# Fitting a nanobody to the helices and strands of a BolA protein

A surface that mixes charged, polar and oily groups is an awkward thing to bind. Covering a hydrocarbon patch pays, but a polar neighbour stripped of water needs a new partner in return. That is the problem posed by our target, a BolA family protein from Alteromonadaceae, at a site where helices meet strands.

The target sequence: MEISEIEALLKDKLELTEVYVKGEGSHYTVIAVSDSFNKMSRVQRQQAVYGPLQDKISDGTMHAISIKTFSEADWQRERQFHLPQ

The starting nanobody, which has no reliably predicted binding pose: QVQLVESGGGSVQAGGSLRLSCAASGKISIIFSMGWFRQAPGKEREGVAALITRGSSTYYADSVKGRFTVSLDNAKNTVYLQMNSLKPEDTALYYCAAQPNSDLEELEPEDMLYWGQGTQVTVSA

Predicted starting complex, target first:
């Protein structure tokens, strides 16, 4: 499954400032950035991100998912630890 | 919904062993990691051990490394905690927990979506 397809799906369903998806086999890491997360609990943030992906999870395309969420301010501080730069 | 049911708690002398079980039922397809937390009287709930349900990665708190082993029986949707060389300091209420995330870097209570009722482990000197 194409990484860009997953990123587009998440952008279509969520109000994200940025999204980064990495894949290694059937293992995926999703980094989602939005100030909308500030009004959510940590569990609610996880549910918001995996919700659009439920079909891909159910059909086995996404076997394991690591989810990280950030506000825009937090992301500016943390991006150096999560992206190659 | 997912239900988590712990069993296997009890009393044992220091140096002894116990095996905890946590059976998961319901909509378990969204559970990507499961693990164990514990809370001793007067202390905060802390992560003990966890695993990714669809992989080989595990987490252990430093205080239990080498003594505790977490494992999964996929056919039964049951996670186990084998506790060996038990110490009085291991006395606590042990909780099974689960989350829809394979990230084990931080095993924090605030990330867990589902919780069991807890099973008491008491280790006497």
């Amino acid at each position: 499954m194409e990484i860009s397809e997953i990123e587009a799906l998440l952008k279509d369903k969520l109000e994200l400032t940025e999204v980064y998806v990495k894949g290694e086999g059937s293992h995926y890491t999703v980094i989602a950035v939005s100030d909308s997360f500030n009004k959510m609990s940590r569990v609610q943030r996880q549910q918001a991100v995996y919700g659009p992906l439920q079909d891909k999870i159910s059909d086995g395309t996404m076997h394991a998912i690591s989810i990280k969420t950030f506000s825009e301010a937090d992301w500016q501080r943390e991006r150096q630890f999560h992206l190659p730069q | 919904q997912v239900q988590l049911v712990e069993s296997g708690g009890g009393s044992v002398q220091a140096g002894g062993s116990l095996r905890l079980s946590c059976a998961a039922s319901g909509k378990i397809s969204i559970i990507f990691s499961m693990g164990w937390f514990r809370q001793a009287p007067g202390k905060e709930r802390e992560g003990v051990a966890a695993l990714i349900t669809r992989g080989s990665s595990t987490y252990y708190a430093d205080s239990v490394k080498g003594r505790f082993t977490v494992s999964l029986d996929n056919a039964k949707n049951t996670v186990y905690l084998q506790m060996n060389s038990l110490k009085p300091e291991d006395t606590a209420l042990y909780y099974c927990a689960a989350q829809p995330n394979s990230d084990l870097e931080e095993l924090e209570p605030e990330d867990m979506l589902y919780w069991g009722q807890g099973t008491q482990v008491t280790v006497s000197a």

Nothing here has been made or tested, and all structures and binding effects are computed. Residues are numbered sequentially along each chain, without an antibody numbering scheme. Substitutions are always in the binder, and each variant is built on and compared with the reference, the best design so far.

## 1. Does S29F/P100I/S102E help or hurt?

It helps, by prediction, and becomes the reference. A defined pose appears, with Phe29 in the binder's CDR1 loop resting on the target's Ser58. In CDR3, Ile100 lies against the target's helical Gln46, Gln47 and Tyr50.

The binder's Glu102 hydrogen-bonds to the target's His27, packs against Ile65 and Ser66, and pairs backbone to backbone with Ile65. Nonpolar side chains on the helices and hydrogen bonds at the strands make a plausible combination, though no single substitution can take the credit.

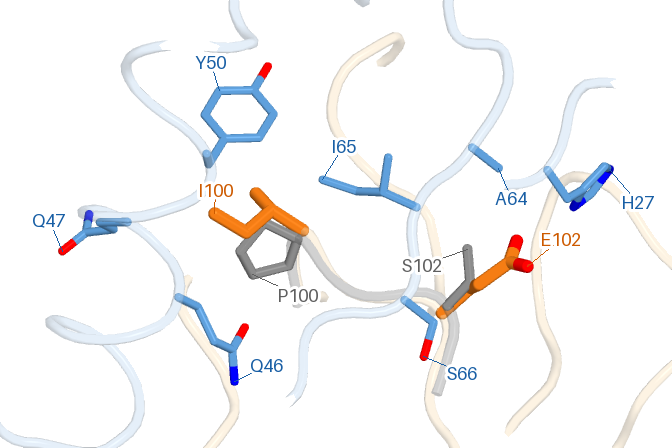
P100I and S102E near the target's His27, Gln46, Gln47, Tyr50 and Ile65, with old side chains gray, new ones orange and target residues blue. Here and below, any dashes link polar atoms that lie close in one sampled model; the description keeps to bonds found in a majority of the models.

## 2. Is F29I/D111S/L113R likely to strengthen binding?

No, it probably weakens it greatly, and no dependable pose remains. In the reference, the binder's Phe29 covers the target's Ser58, while in CDR3 Asp111 forms a salt bridge with the target's Arg42 and Leu113 grazes Val43 and Gln47. Removing an acid and adding a base near that arginine could be costly, but so could losing the ring.

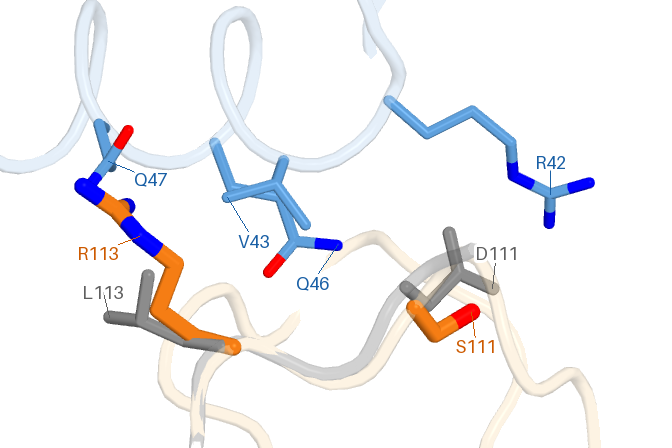
D111S and L113R overlaid on the reference pose, near the target's Arg42, Val43, Gln46 and Gln47.

## 3. What does I30D do to binding?

The predicted effect is favourable, and Asp30 is carried forward. Ile30 in CDR1 simply packs against the target's Tyr50. Aspartate keeps that contact and adds a hydrogen bond, which probably explains the gain: a tyrosine offers a polar hydroxyl as well as a ring.

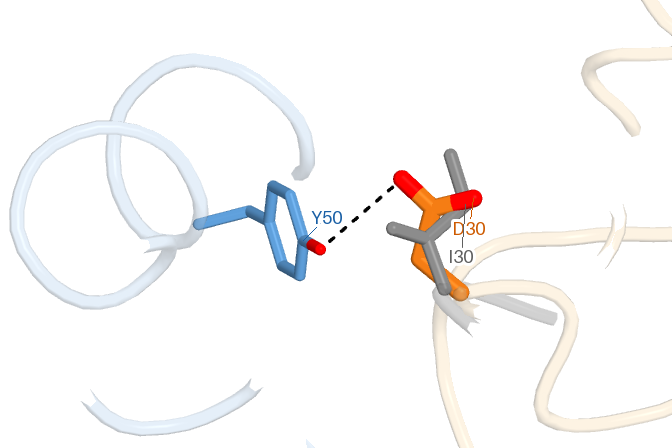
I30D beside the target's Tyr50.

## 4. Does I52R make this a weaker binder?

No, it is predicted to be a stronger one, and Arg52 joins the reference. Neither isoleucine nor arginine at this CDR2 position touches the target consistently, so the contacts leave the improvement unexplained.

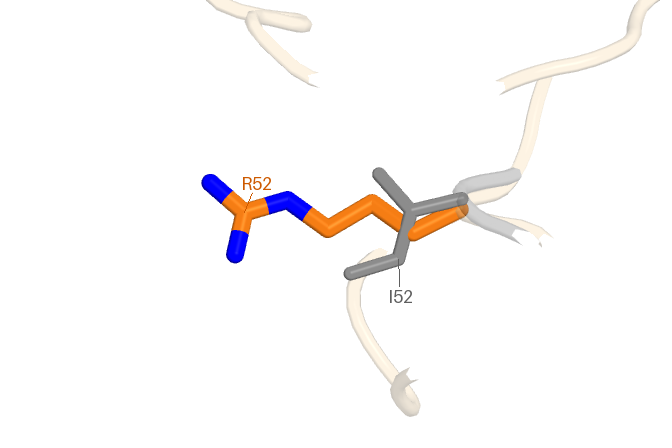
I52R, with no target residue near enough to be drawn.

## 5. E105Y: keep or toss?

Toss, as modelled binding worsens. Glu105 in CDR3 forms a salt bridge with Lys68 on a target strand, whereas tyrosine only brushes that lysine. A neutral ring seems a poor substitute for the complementary charge.

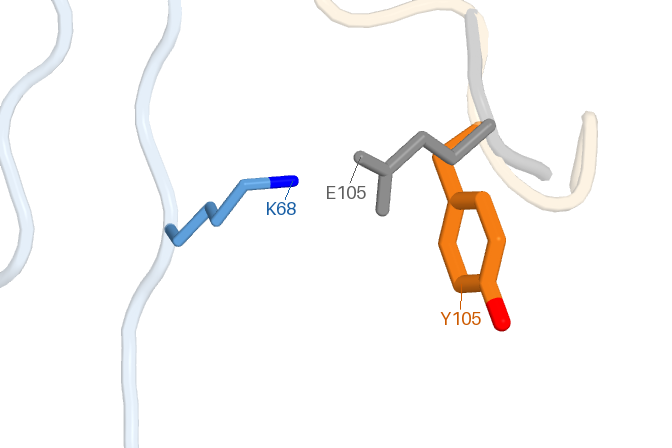
E105Y beside the target's Lys68.

## 6. Does F29E/N101R/E110D help or hurt?

It hurts badly in the prediction, leaving the pose uncertain. The reference's Phe29 lies on the target's Ile57 and Ser58, and its Glu110, in CDR3, leans on Arg42. Asn101, also in CDR3, nestles against the target's Gln46, Ser66 and Ile67 and hydrogen-bonds to the Ile67 backbone.

The variant puts a charge by a nonpolar patch, a long side chain in a snug spot and a shorter acid by the arginine. Any of these could be responsible.

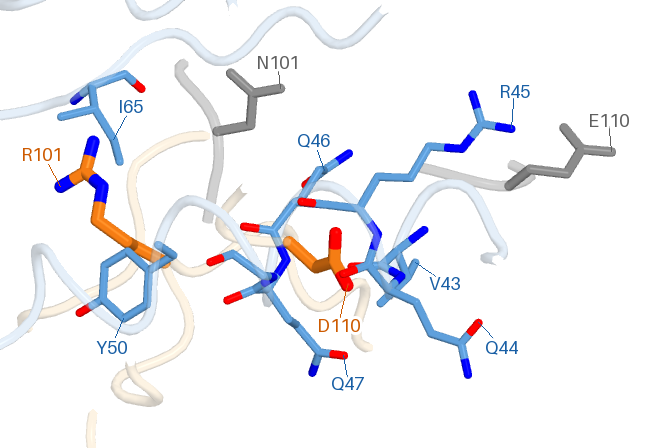
E110D and N101R overlaid on the reference pose, with the target's Val43, Gln46, Gln47, Tyr50 and Ile65 among the residues drawn.

## 7. Is F32Y likely to strengthen binding?

No, it is expected to weaken it sharply. Phe32 in CDR1 sits among the target's Tyr50, Ile57, Ala64 and Ile65. Tyrosine retains the first three contacts but loses Ile65. The only chemical difference is a hydroxyl, which suggests that this largely hydrophobic patch has no room or no partner for one.

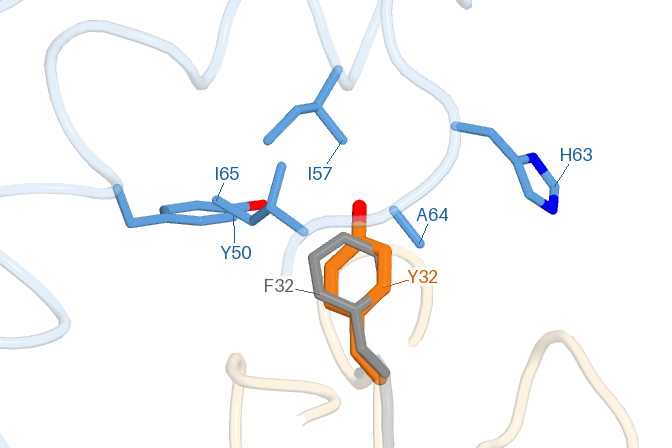
F32Y among the target's Tyr50, Ile57, His63, Ala64 and Ile65.

## 8. How does Q99K/E106T affect binding?

Favourably, according to the model, and both CDR3 substitutions stay. Lys99 only skims the target's Gln46, as Gln99 does. Thr106 gives up Glu106's salt bridge to the target's Arg42 and makes no lasting contact of its own.

Meanwhile the target's Gln46 gains a hydrogen bond from the binder's Asn101 and loses one from Asp111. The loop may be settling differently, but the contacts offer no clear reason for the gain. They do suggest that this salt bridge is dispensable.

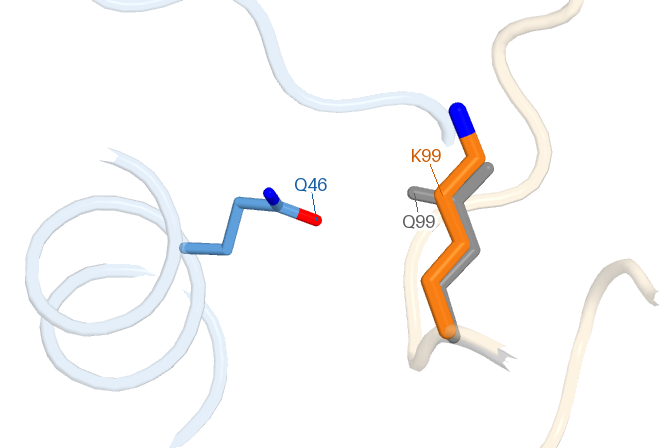
Q99K beside the target's Gln46.

## 9. Does E102K make this a weaker binder?

Yes, far weaker by prediction, with no trustworthy pose. The binder's Glu102 hydrogen-bonds to the target's His27, lies along Ala64, Ile65 and Ser66, and makes the backbone bond to Ile65. Lysine reverses the charge and cannot accept a hydrogen bond through its side chain. Losing the histidine link may unseat this whole stretch of CDR3.

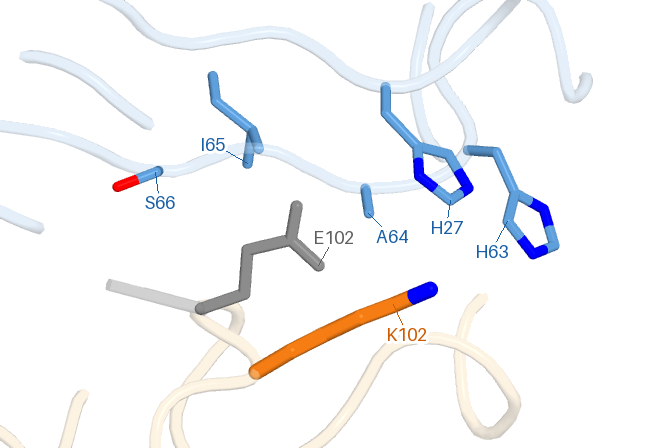
E102K near the target's His27, His63, Ala64, Ile65 and Ser66.

## 10. D30I/E102S/L113Y: keep or toss?

Toss, because computed binding falls a long way, although a pose survives. Ile30 still touches the target's Tyr50 but lacks aspartate's hydrogen bond. Ser102 keeps the backbone pairing with the target's Ile65 and adds another bond to that backbone, yet loses His27 and glutamate's packing along the strand.

Tyr113 retains leucine's contact with the target's Val43 and adds packing and a hydrogen bond at Gln47. Elsewhere, the binder's Phe29 leaves Ile57 and its Asn101 loses the bond to Gln46. The new bonds apparently cannot repay the losses, and tyrosine's own effect is hidden among them.

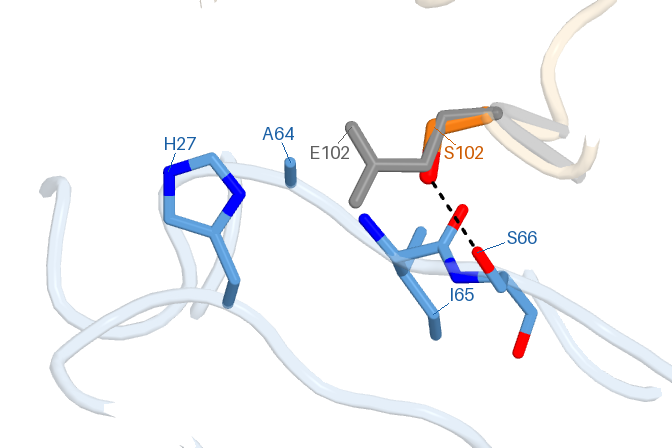
E102S near the target's His27, Ala64, Ile65 and Ser66.

## 11. Does F32S/I100S/N101R help or hurt?

It is predicted to hurt severely, and the pose is no longer credible. The two serines remove most of the hydrocarbon that Phe32 and Ile100 place around the target's Tyr50. Arginine displaces Asn101, which bonds to the target's Gln46 and Ile67 backbone. With three central contacts altered together, the blame cannot be divided.

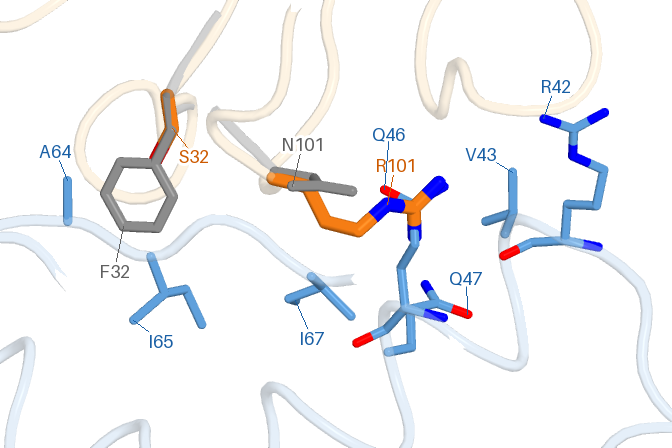
N101R and F32S overlaid on the reference pose, near the target's Gln46, Ala64, Ile65 and Ile67.

## 12. Is R54T likely to strengthen binding?

No, it probably weakens it. Arg54 in CDR2 rests against His63 in a target loop and hydrogen-bonds to its backbone. Threonine keeps the contact without the bond, presumably because it is too short to reach.

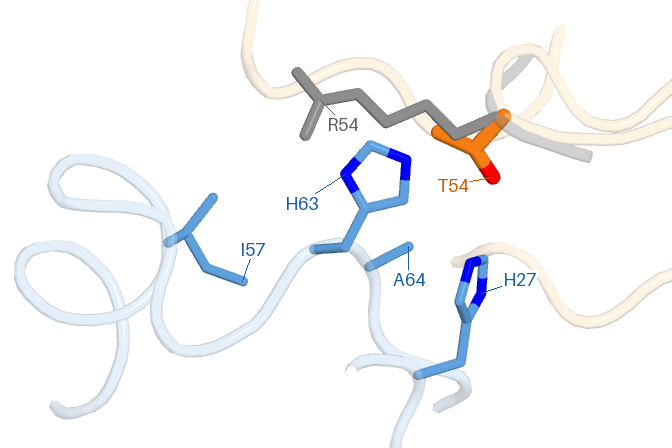
R54T near the target's His27, Ile57, His63 and Ala64.

## 13. What is the effect of E105I on binding?

It is strongly unfavourable in the model, which finds no convincing pose. Like tyrosine earlier, isoleucine cannot replace Glu105's salt bridge to the target's Lys68, so both results point to a need for the acid. Why isoleucine fares worse is unclear from the contacts, though its branched side chain might also strain the loop.

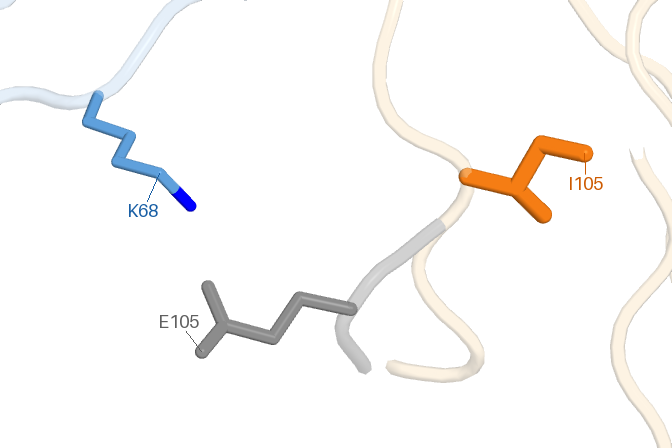
E105I overlaid on the reference pose, beside the target's Lys68.

## 14. Does F32L/L113F make this a weaker binder?

No, a stronger one is predicted, and it becomes the reference. Of Phe32's four target partners, the smaller Leu32 keeps only Ala64. Phe113 goes the other way, extending leucine's contact with the target's Val43 to Gln46 and Gln47.

The binder's Asp30 also gains a hydrogen bond to the target's Gln54, while Ile100 loses contact with Gln46 and Asn101 with Ser66. Broader coverage of the helix or a slightly different seating could explain the gain, but neither substitution is tested alone.

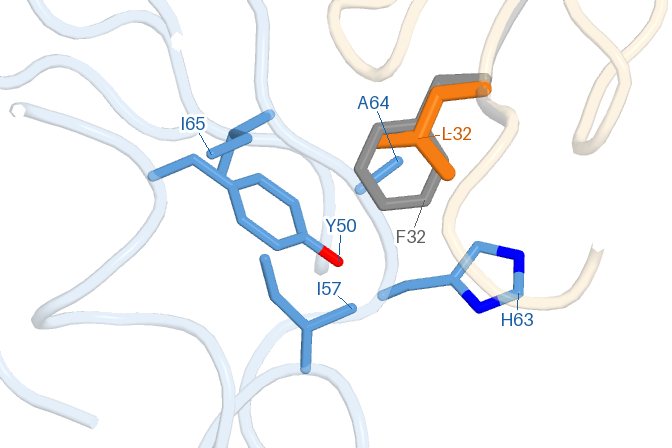
F32L among the target's Tyr50, Ile57, His63, Ala64 and Ile65.

## 15. L32N: keep or toss?

Toss, since predicted binding drops steeply. The binder's Leu32 packs against the target's Ala64, while asparagine makes only glancing contact with Ala64 and Tyr50. A new hydrogen bond from the binder's Asp103 to the target's Ser66 does not rescue it. Asparagine is close to leucine in size, so polarity is the likely problem, as with tyrosine at this position.

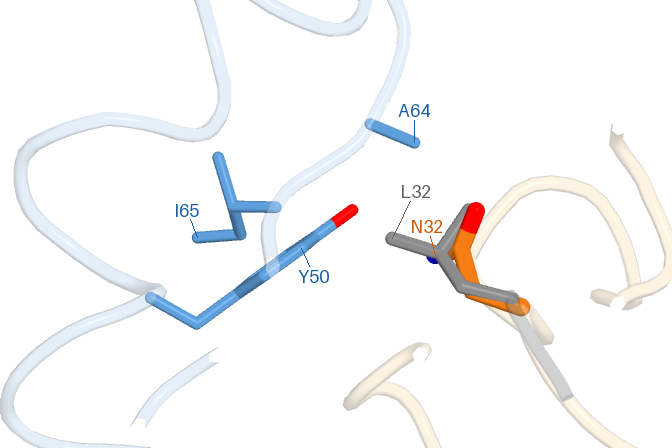
L32N near the target's Tyr50, Ala64 and Ile65.

## 16. Does N101H help or hurt?

It hurts greatly in the model, and the pose becomes unreliable. The binder's Asn101 bridges a target helix and strand, hydrogen-bonding to Gln46 and the Ile67 backbone while packing against both residues. Histidine can also make hydrogen bonds, but its bulkier ring probably cannot match the amide's geometry. Both unsuccessful variants carrying Arg101 fit this reading.

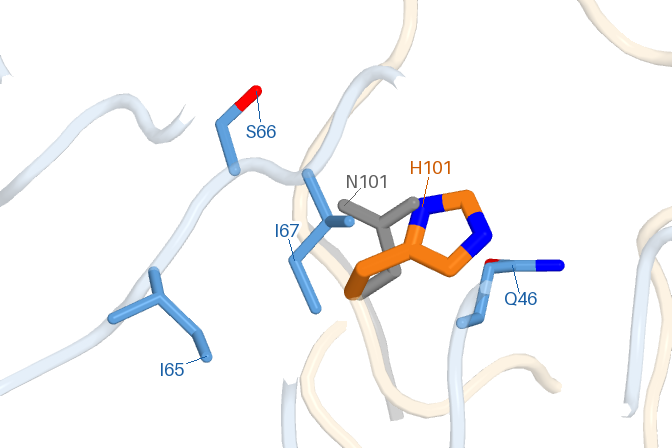
N101H overlaid on the reference pose, near the target's Gln46, Ile65, Ser66 and Ile67.

## 17. Is F29H/L32S/D111Y likely to strengthen binding?

No, a large loss is predicted, with no well-defined pose. Polar residues replace Phe29, which covers the target's Ile57 and Ser58, and Leu32, which covers Ala64. Tyrosine removes the charge from Asp111, a residue that pairs with the target's Arg42 and makes a backbone hydrogen bond with Gln46. Each change is a plausible liability.

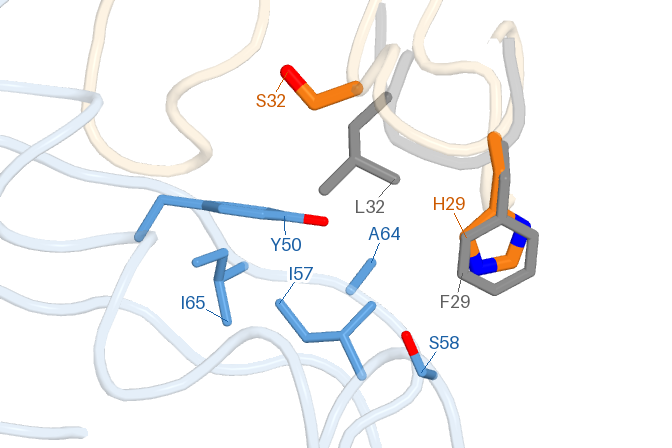
F29H and L32S overlaid on the reference pose, near the target's Tyr50, Ile57, Ser58, Ala64 and Ile65.

## What this target wants

The best design is variant 14, which carries S29F/I30D/F32L/I52R/Q99K/P100I/S102E/E106T/L113F. Its interface is confidently modelled, and its predicted binding is far better than the starting nanobody's.

Its sequence: QVQLVESGGGSVQAGGSLRLSCAASGKIFDILSMGWFRQAPGKEREGVAALRTRGSSTYYADSVKGRFTVSLDNAKNTVYLQMNSLKPEDTALYYCAAKINEDLETLEPEDMFYWGQGTQVTVSA

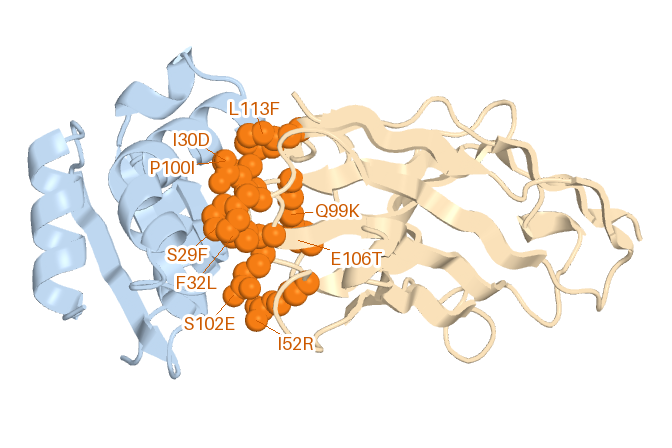
The final complex, with the target pale blue, the binder pale orange and side chains that differ from the start as orange spheres.

The predictions favor nonpolar binder side chains on the helices and the adjoining patch: Phe29 on the target's Ile57 and Ser58, Leu32 on Ala64, Ile100 on Gln47 and Tyr50, and Phe113 on Val43, Gln46 and Gln47. Only position 32 is probed alone, so the case for the others is less direct.

They also favor well-placed polar links. The binder's Asp30 bonds to the target's Tyr50 and Gln54, Arg54 reaches the His63 backbone, Asn101 spans Gln46 and Ile67, and Glu102 holds His27 while pairing with the Ile65 backbone. Acids face the target's basic residues, with Asp103 and Glu105 at Lys68, and Glu108, Glu110 and Asp111 at Arg42, although the acid at binder position 106 appears expendable.

In the binder, the predictions argue against polar groups at position 32, a short side chain at 54, extra bulk at 101, a positive charge at 102 and the loss of the acid at 105.